Biochemist: The target is a carrier domain-containing protein from Actinomycetes, with this sequence: MTAESTAPAITAESVRNELLGFLTERIKTTVAPDQDLFSSGLVSSMFAMQLVVHLEEAYDIAIVGSDLKLDSFRTVETMTSLVLRLKDDGGDA

The starting antibody Fv is: VH: QLQLQESGPGLVKPSETLTLTCTVSGGSISSGNYIWVWIRQPPGKGLEWIGHILPNGRTYYNPSLKSRVTVSVDTSKNQFSLKLNSVAATDTALYYCARIVYTFEARSIDIWGQGTLVTVSS VL: QSALTQPASVSGSPGQSITISCTGTSSDSRRLEDVSWYQQHPGKAPELMIYKVSNLPSGVSDRFSGSKSGNTASLTISGLQAEDEADYYCSSILNSLAVVFGGGTKLTVL

A model of the two together, with the target as the first chain:
């Protein structure tokens, strides 16, 4: 089957912008992509579960095992890298 | 201390719907990073995950049961429930409700109900 | 099929140490980084004994310990006592989407 995608390619920029939009909507403040969300008090570990579910649904990925750790969700940059890596891995059967 | 108690019928006829309720006492079902889960154990057999509900209200189910199962929460009654449609003899089991701690520091089932036996028979 | 494989039974004598294995059947060893272990006595609900591979909950005897090597997690019970006779389950909470149990191991104390 010749797979055809009409959706834009998933890029670091598109993932970053998705995450920044999600966070701004929920915490009502703008964050820098490299800002530590937990030490700044902007994101609780309770709220972090919403980030996990959001990313899994938005990008059709599974965040499992060692990736389900605080460090994976500490900044928009680290979450972006995680998503890109898991989309790359999830391309194989 | 927080406790979980299952309630519902002990006997259900084949093809009917099984409904179980788990009452949470000593704490709020809507606080914390907790997932509320249903697990069953057929007589003499192992534990089987049925499904669970996250704090954000999303539900996830064992693929083998997904077409027949619904898990829901009633925060005003501090309860969550299991609905299993079209039961058969193979649904005879001890049914547990339980709490999952789901944080970056701990991911485990830390509190179990005592279990309720449901027998499917004519 | 269960993605976590346990021996059906193990046995030991009082005072000895025993180990129960829990082996992942997939190549993704990250599944075992969040392994938890449950003890179930006959007629009772399971009870959490170990979480996140090796952590003891408050109130659980330090005769119980956990470890992981490669794609196998292990529960070790030292100073085996008659009361340790029970069924033991490993479990992994893969993500917010699924919970997996091993098939269970019956421990007999001879």
């Amino acid at each position: 089957m010749t797979a055809e995608s009409t959706a834009p390619a998933i890029t670091a920029e598109s993932v970053r912008n998705e995450l920044l939009g999600f966070l701004t909507e929920r915490i009502k403040t703008t964050v820098a992509p490299d800002q530590d969300l937990f030490s700044s008090g902007l994101v609780s570990s309770m709220f972090a579960m919403q980030l996990v579910v959001h990313l899994e649904e938005a990008y059709d990925i599974a965040i499992v095992g060692s990736d389900l750790k605080l460090d994976s969700f500490r900044t928009v940059e680290t979450m972006t890298s995680l998503v890109l890596r898991l989309k790359d891995d999830g391309g194989d059967a | 201390q927080l406790q979980l108690q299952e309630s519902g019928p002990g006997l259900v006829k084949p093809s009917e719907t099984l409904t179980l309720t788990c009452t949470v006492s000593g704490g709020s079902i809507s606080s914390g990073n907790y997932i509320w889960v249903w697990i069953r154990q057929p007589p003499g057999k192992g534990l089987e995950w049925i499904g669970h509900i996250l704090p954000n209200g999303r539900t996830y189910y064992n693929p083998s049961l997904k077409s027949r199962v619904t898990v829901s929460v009633d925060t005003s009654k501090n309860q969550f429930s299991l609905k299993l449609n079209s039961v058969a003899a193979t649904d005879t089991a001890l049914y547990y409700c339980a709490r999952i701690v789901y944080t970056f520091e701990a991911r485990s089932i830390d509190i179990w109900g005592q279990g309720t036996l449901v027998t499917v028979s004519s | 099929q269960s993605a976590l494989t346990q021996p059906a039974s193990v046995s030991g004598s009082p005072g000895q140490s025993i180990t129960i294995s829990c082996t992942g059947t997939s190549s993704d060893s990250r599944r075992l980084e969040d392994v938890s272990w449950y003890q179930q006595h006959p007629g009772k609900a399971p009870e959490l004994m170990i979480y996140k591979v090796s952590n003891l909950p408050s109130g659980v005897s330090d005769r119980f310990s956990g470890s992981k090597s490669g794609n196998t997690a292990s529960l070790t019970i030292s100073g085996l006592q008659a009361e340790d006779e029970a069924d033991y389950y490993c479990s992994s909470i893969l993500n917010s989407l699924a919970v997996v149990f091993g098939g269970g191991t019956k421990l007999t104390v001879l």

Structural biologist: Every structure and outcome here is computed, and none is measured in a lab.

Biochemist: Numbering sequentially along each chain, how do light-chain R30Y and E33D change affinity for the target?

Structural biologist: They probably lower it, so the starting design remains our template, the best so far. In CDR-L1, Arg30 lies against target Val64 and forms a salt bridge with target Asp67, although it sits near the like-charged target Arg85. Light-chain Glu33 hydrogen-bonds to the backbone of target Ser66. The variant has no reliable pose, and neither replacement can be blamed alone.

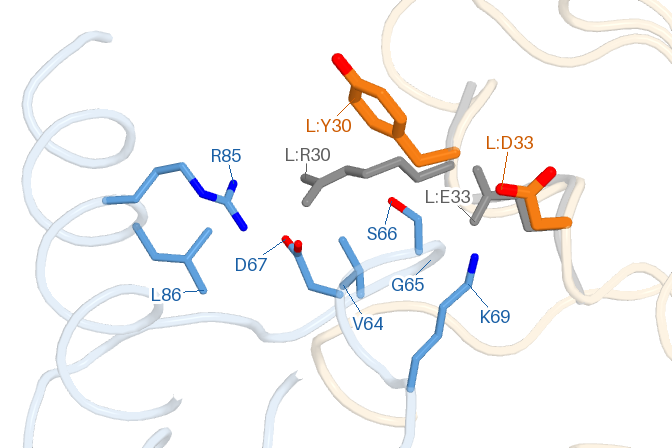
Light-chain R30Y and E33D are overlaid on the template's pose near target Val64, Ser66, Asp67 and Arg85, with old side chains gray, new ones orange and target residues blue. In every panel, a dashed line is a polar contact in that particular model; a bond that most other predictions lack is treated as absent in the text.

Biochemist: Relative to the template, would heavy-chain R107G with light-chain N95L be expected to raise or lower binding?

Structural biologist: Lower it, most likely, and by a lot. Arg107 in CDR-H3 rests against target Leu68, while Asn95 in CDR-L3 hydrogen-bonds to target Glu56. Glycine removes one side chain, and leucine cannot make the other's hydrogen bond. Either loss could matter, but the variant cannot be placed with confidence.

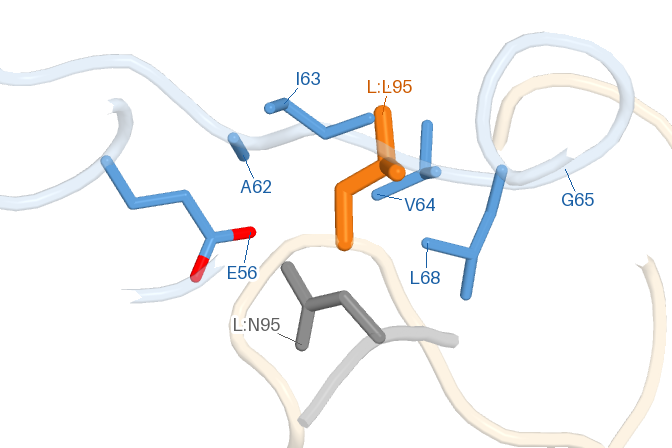
Light-chain N95L is overlaid on the template's pose near target Glu56, Ala62 and Ile63.

Biochemist: For binding, is heavy-chain R58I an upgrade or a downgrade?

Structural biologist: Neither; it is a predicted sideways move and is not kept. Arg58 in CDR-H2 packs against target Glu57 and forms a salt bridge with it. Isoleucine finds no lasting contact, but heavy-chain Pro55 now meets target Met46, which may offset the loss.

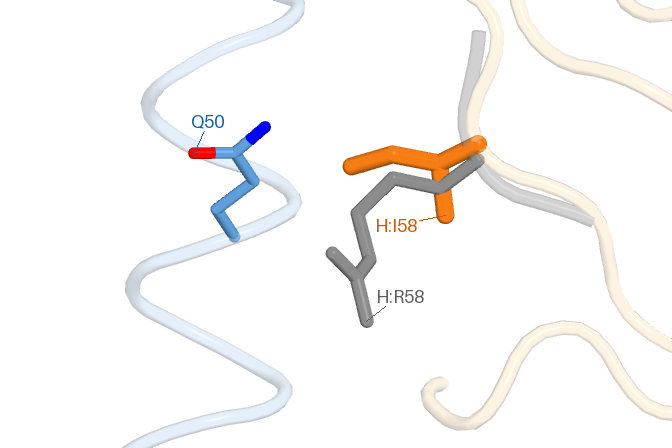
Heavy-chain R58I is shown near target Gln50, with the template overlaid on the new pose.

Biochemist: How do light-chain D28I and E33Q change affinity?

Structural biologist: They probably leave it unchanged, and the template stays. Position 28 in CDR-L1 has no consistent target contact with either side chain. At light-chain 33, the hydrogen bond to the backbone of target Ser66 gives way to packing against target Gly65, and the pose shifts. That suggests the bond is dispensable.

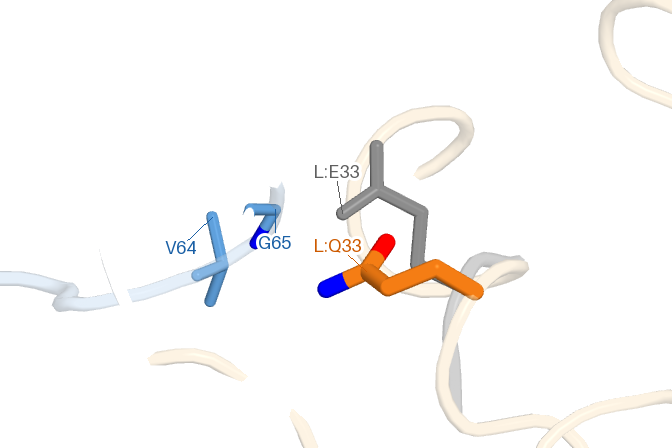
Light-chain E33Q is shown near target Val64 and Gly65, with the template overlaid on the new pose.

Biochemist: Would heavy-chain R107W be expected to raise or lower binding?

Structural biologist: Lower it, most likely. Arginine lies against target Leu68, and although tryptophan is hydrophobic enough to suit a leucine, no dependable pose emerges. Its rigid rings may fit poorly where a flexible, positively charged side chain sits.

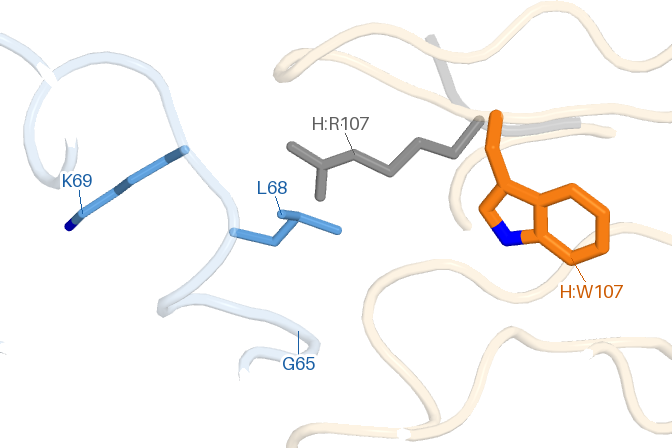
Heavy-chain R107W is shown with target Gly65, Leu68 and Lys69.

Biochemist: Is light-chain L94Y an upgrade or a downgrade?

Structural biologist: A predicted upgrade, and it becomes the template. Leu94 in CDR-L3 only grazes target Val64, whereas tyrosine packs against target Ala62 and Ala93. The longer aromatic side chain plausibly reaches small nonpolar surfaces that leucine misses.

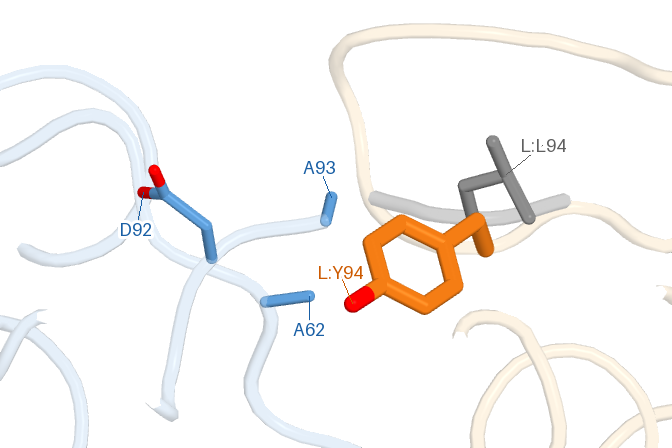
Light-chain L94Y is shown near target Ala62, Asp92 and Ala93, with the previous template overlaid on the new pose.

Biochemist: On this template, how does heavy-chain R58I change affinity?

Structural biologist: It probably lowers it, so arginine stays. Here heavy-chain Arg58 only brushes target Glu57, and isoleucine again has no stable contact. So small a difference does not explain the drop, but the round shows that a replacement can be neutral in one background and costly in another.

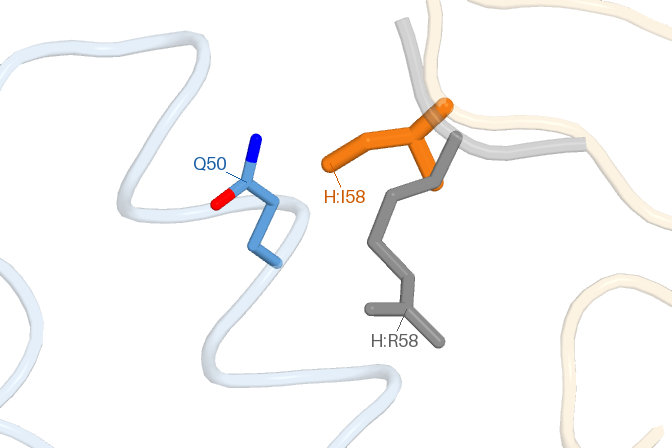
Heavy-chain R58I appears near target Gln50, with the current template overlaid on the new pose.

Biochemist: Would you expect heavy-chain R58N to raise or lower binding?

Structural biologist: Raise it, according to the prediction, and it is carried forward. Asparagine turns a glancing contact with target Glu57 into packing and a hydrogen bond, perhaps because its short amide sits at a better distance from the carboxylate.

Other contacts change too. Heavy-chain Asn33 gains a hydrogen bond to the backbone of target Met46, heavy-chain Tyr60 settles against target Glu57, and heavy-chain Arg107 gains a salt bridge with target Glu56. Light-chain Glu33 loses its bond to target Ser66. The benefit may therefore be spread across the interface.

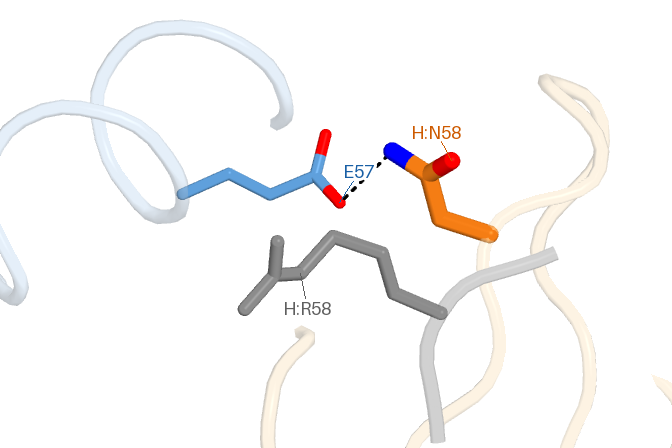
Heavy-chain R58N is shown with target Glu57.

Biochemist: Is heavy-chain R107I an upgrade or a downgrade?

Structural biologist: A predicted downgrade. In this template, arginine does three jobs on the target: a salt bridge with Glu56, a hydrogen bond to the Ile63 backbone and packing against Leu68. Isoleucine cannot make the polar contacts and hardly reaches Leu68. Heavy-chain Leu54 and light-chain Leu97 also come away from target Glu57, while light-chain Glu33 trades target Val64 for its earlier bond to target Ser66.

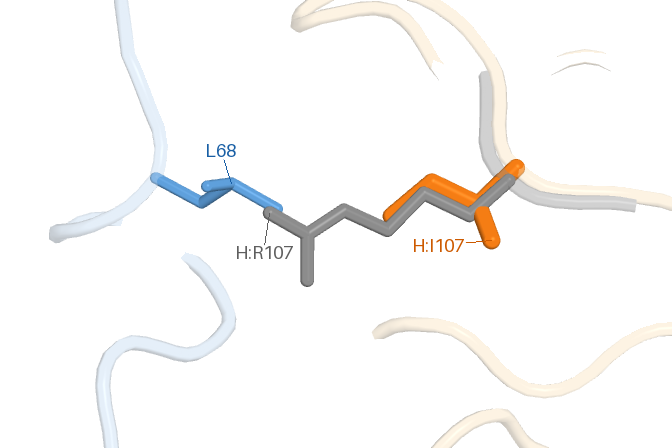
Heavy-chain R107I is shown beside target Leu68, with the template overlaid on the new pose.

Biochemist: How does heavy-chain R107E change affinity?

Structural biologist: It probably lowers it sharply. Both of arginine's polar contacts disappear, leaving only a faint touch on target Leu68. Heavy-chain Leu54, light-chain Glu33 and light-chain Tyr94 lose their packing against target Glu57, Val64 and Ala62, respectively. Putting a negative charge near target Glu56 may be why glutamate fares worse than isoleucine.

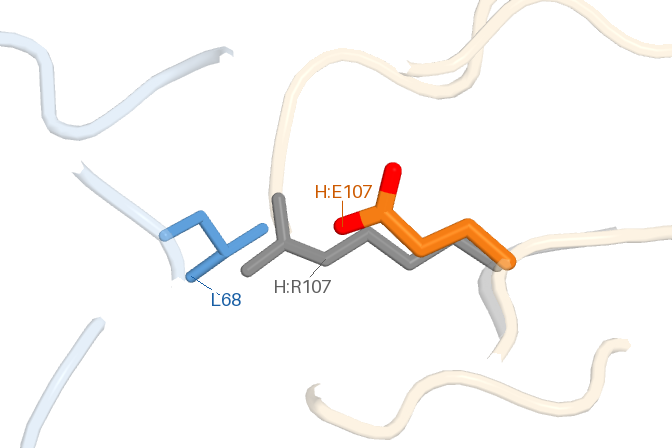
Heavy-chain R107E is shown beside target Leu68, with the template overlaid on the new pose.

Biochemist: Relative to the template, would heavy-chain F104I be expected to raise or lower binding?

Structural biologist: Lower it, most likely by a wide margin. Phe104 in CDR-H3 nestles among target Ala48, Met49, Val52, Leu68, Lys69, Leu70 and Phe73, a largely hydrophobic pocket. With isoleucine, no convincing pose is found. Being nonpolar is apparently not enough, and a smaller, branched side chain may leave the ring's space unfilled.

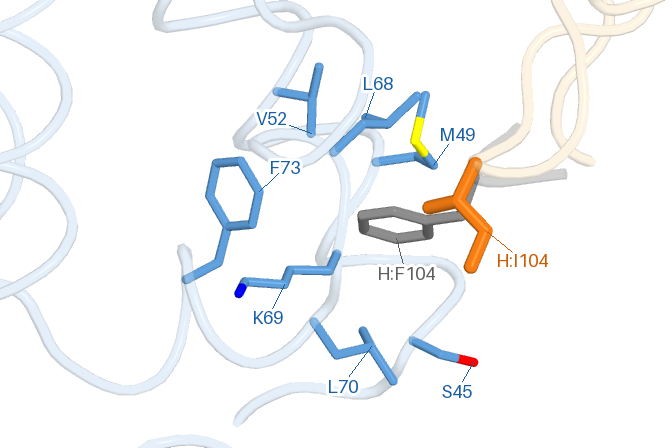
Heavy-chain F104I is overlaid on the template's pose among target Met49, Val52, Leu68, Leu70 and Phe73.

Biochemist: Is heavy-chain N33I with heavy-chain F104D an upgrade or a downgrade?

Structural biologist: A large predicted downgrade, with an uncertain pose. In CDR-H1, isoleucine's side chain cannot reproduce the hydrogen bond from Asn33 to the backbone of target Met46. Aspartate would bring a charge into the phenylalanine's hydrophobic pocket, which is usually costly, although this round does not separate the two effects.

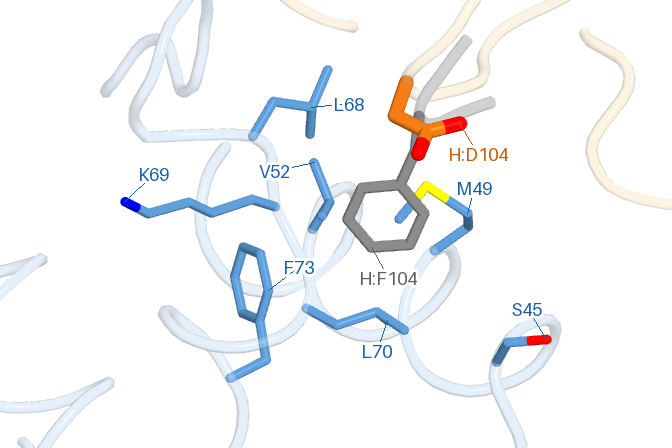
Heavy-chain F104D is shown among target Met49, Val52, Leu68, Leu70 and Phe73.

Biochemist: What does heavy-chain R107P do to affinity?

Structural biologist: It is predicted to lower it greatly. Proline keeps the packing against target Leu68 but loses the bonds to target Glu56 and Ile63, so that packing alone seems insufficient. Heavy-chain Asn33 also loses its bond to target Met46, and heavy-chain Leu54 and light-chain Glu33 stop packing against target Glu57 and Val64, respectively. Proline's restricted backbone may distort the loop as well.

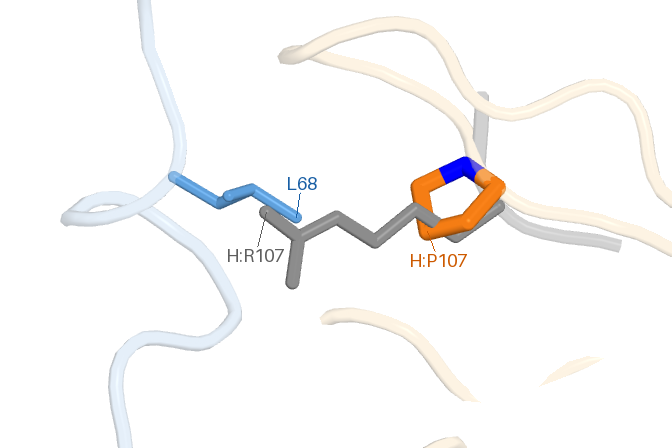
Heavy-chain R107P is shown beside target Leu68, with the template overlaid on the new pose.

Biochemist: Would heavy-chain F104L with light-chain N95L be expected to raise or lower binding?

Structural biologist: Lower it steeply, most likely. Leucine lacks the broad ring that heavy-chain Phe104 puts in the pocket. Light-chain Asn95 lies against target Glu56 and Ala62 and hydrogen-bonds to the backbone of target Ile61, a bond that a leucine side chain cannot form. With two replacements and no trustworthy pose, the share of each is unknown.

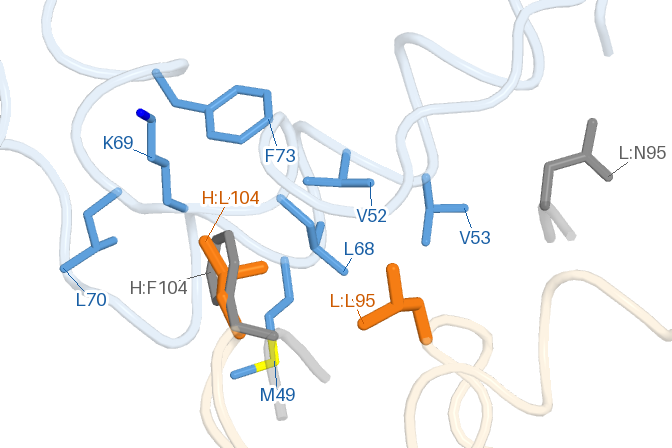
Heavy-chain F104L and light-chain N95L are shown with target Met49, Val52, Val53, Leu68 and Phe73.

Biochemist: Are light-chain R31Y and L56R together an upgrade or a downgrade?

Structural biologist: A predicted upgrade, and both join the template. Neither position 31 in CDR-L1 nor position 56 in CDR-L2 holds a persistent target contact before or after. The contacts do not explain the gain, and neither replacement can take the credit alone.

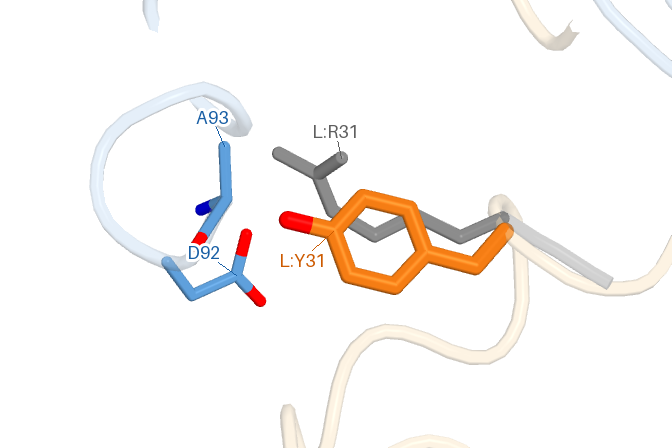
Light-chain R31Y is shown with target Asp92 and Ala93.

Biochemist: Which design ranks highest overall?

Structural biologist: The one carrying heavy-chain R58N and light-chain R31Y, L56R and L94Y. It is predicted to bind far better than the start, with a confidently modelled interface.

Its sequence is: VH: QLQLQESGPGLVKPSETLTLTCTVSGGSISSGNYIWVWIRQPPGKGLEWIGHILPNGNTYYNPSLKSRVTVSVDTSKNQFSLKLNSVAATDTALYYCARIVYTFEARSIDIWGQGTLVTVSS VL: QSALTQPASVSGSPGQSITISCTGTSSDSRYLEDVSWYQQHPGKAPELMIYKVSNRPSGVSDRFSGSKSGNTASLTISGLQAEDEADYYCSSIYNSLAVVFGGGTKLTVL

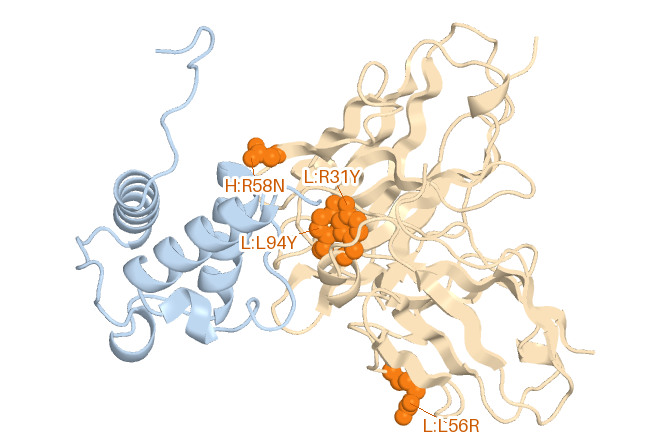
The whole final complex is shown with the target pale blue, the binder pale orange and the side chains that differ from the start as orange spheres.

Biochemist: What does this target want from a binder?

Structural biologist: The predictions favor two anchors in CDR-H3. One is the aromatic ring of heavy-chain Phe104, in the pocket around target Met49, Val52, Leu68 and Phe73. The other is heavy-chain Arg107, which offers a positive charge to target Glu56, a hydrogen bond to the backbone of target Ile63 and packing against target Leu68.

They also favor neutral hydrogen-bond donors around the target's adjacent glutamates. Heavy-chain Asn56, Asn58 and Tyr60 bond to target Glu57, while heavy-chain Tyr102 and light-chain Ser96 bond to target Glu56. Of these, only position 58 is varied, and asparagine outranks arginine and isoleucine there. Light-chain Tyr94 adds a ring against target Ala62, and light-chain Asn95 supplies an amide for the backbone of target Ile61. Light-chain Tyr31 and Arg56 are favored as a pair, for unclear reasons.

The predictions argue against smaller or charged side chains at heavy-chain 104, and against giving up arginine at heavy-chain 107, especially for glutamate or proline. Replacing light-chain Arg30, light-chain Asn95 or heavy-chain Asn33 also looks risky, although that evidence comes only from paired replacements.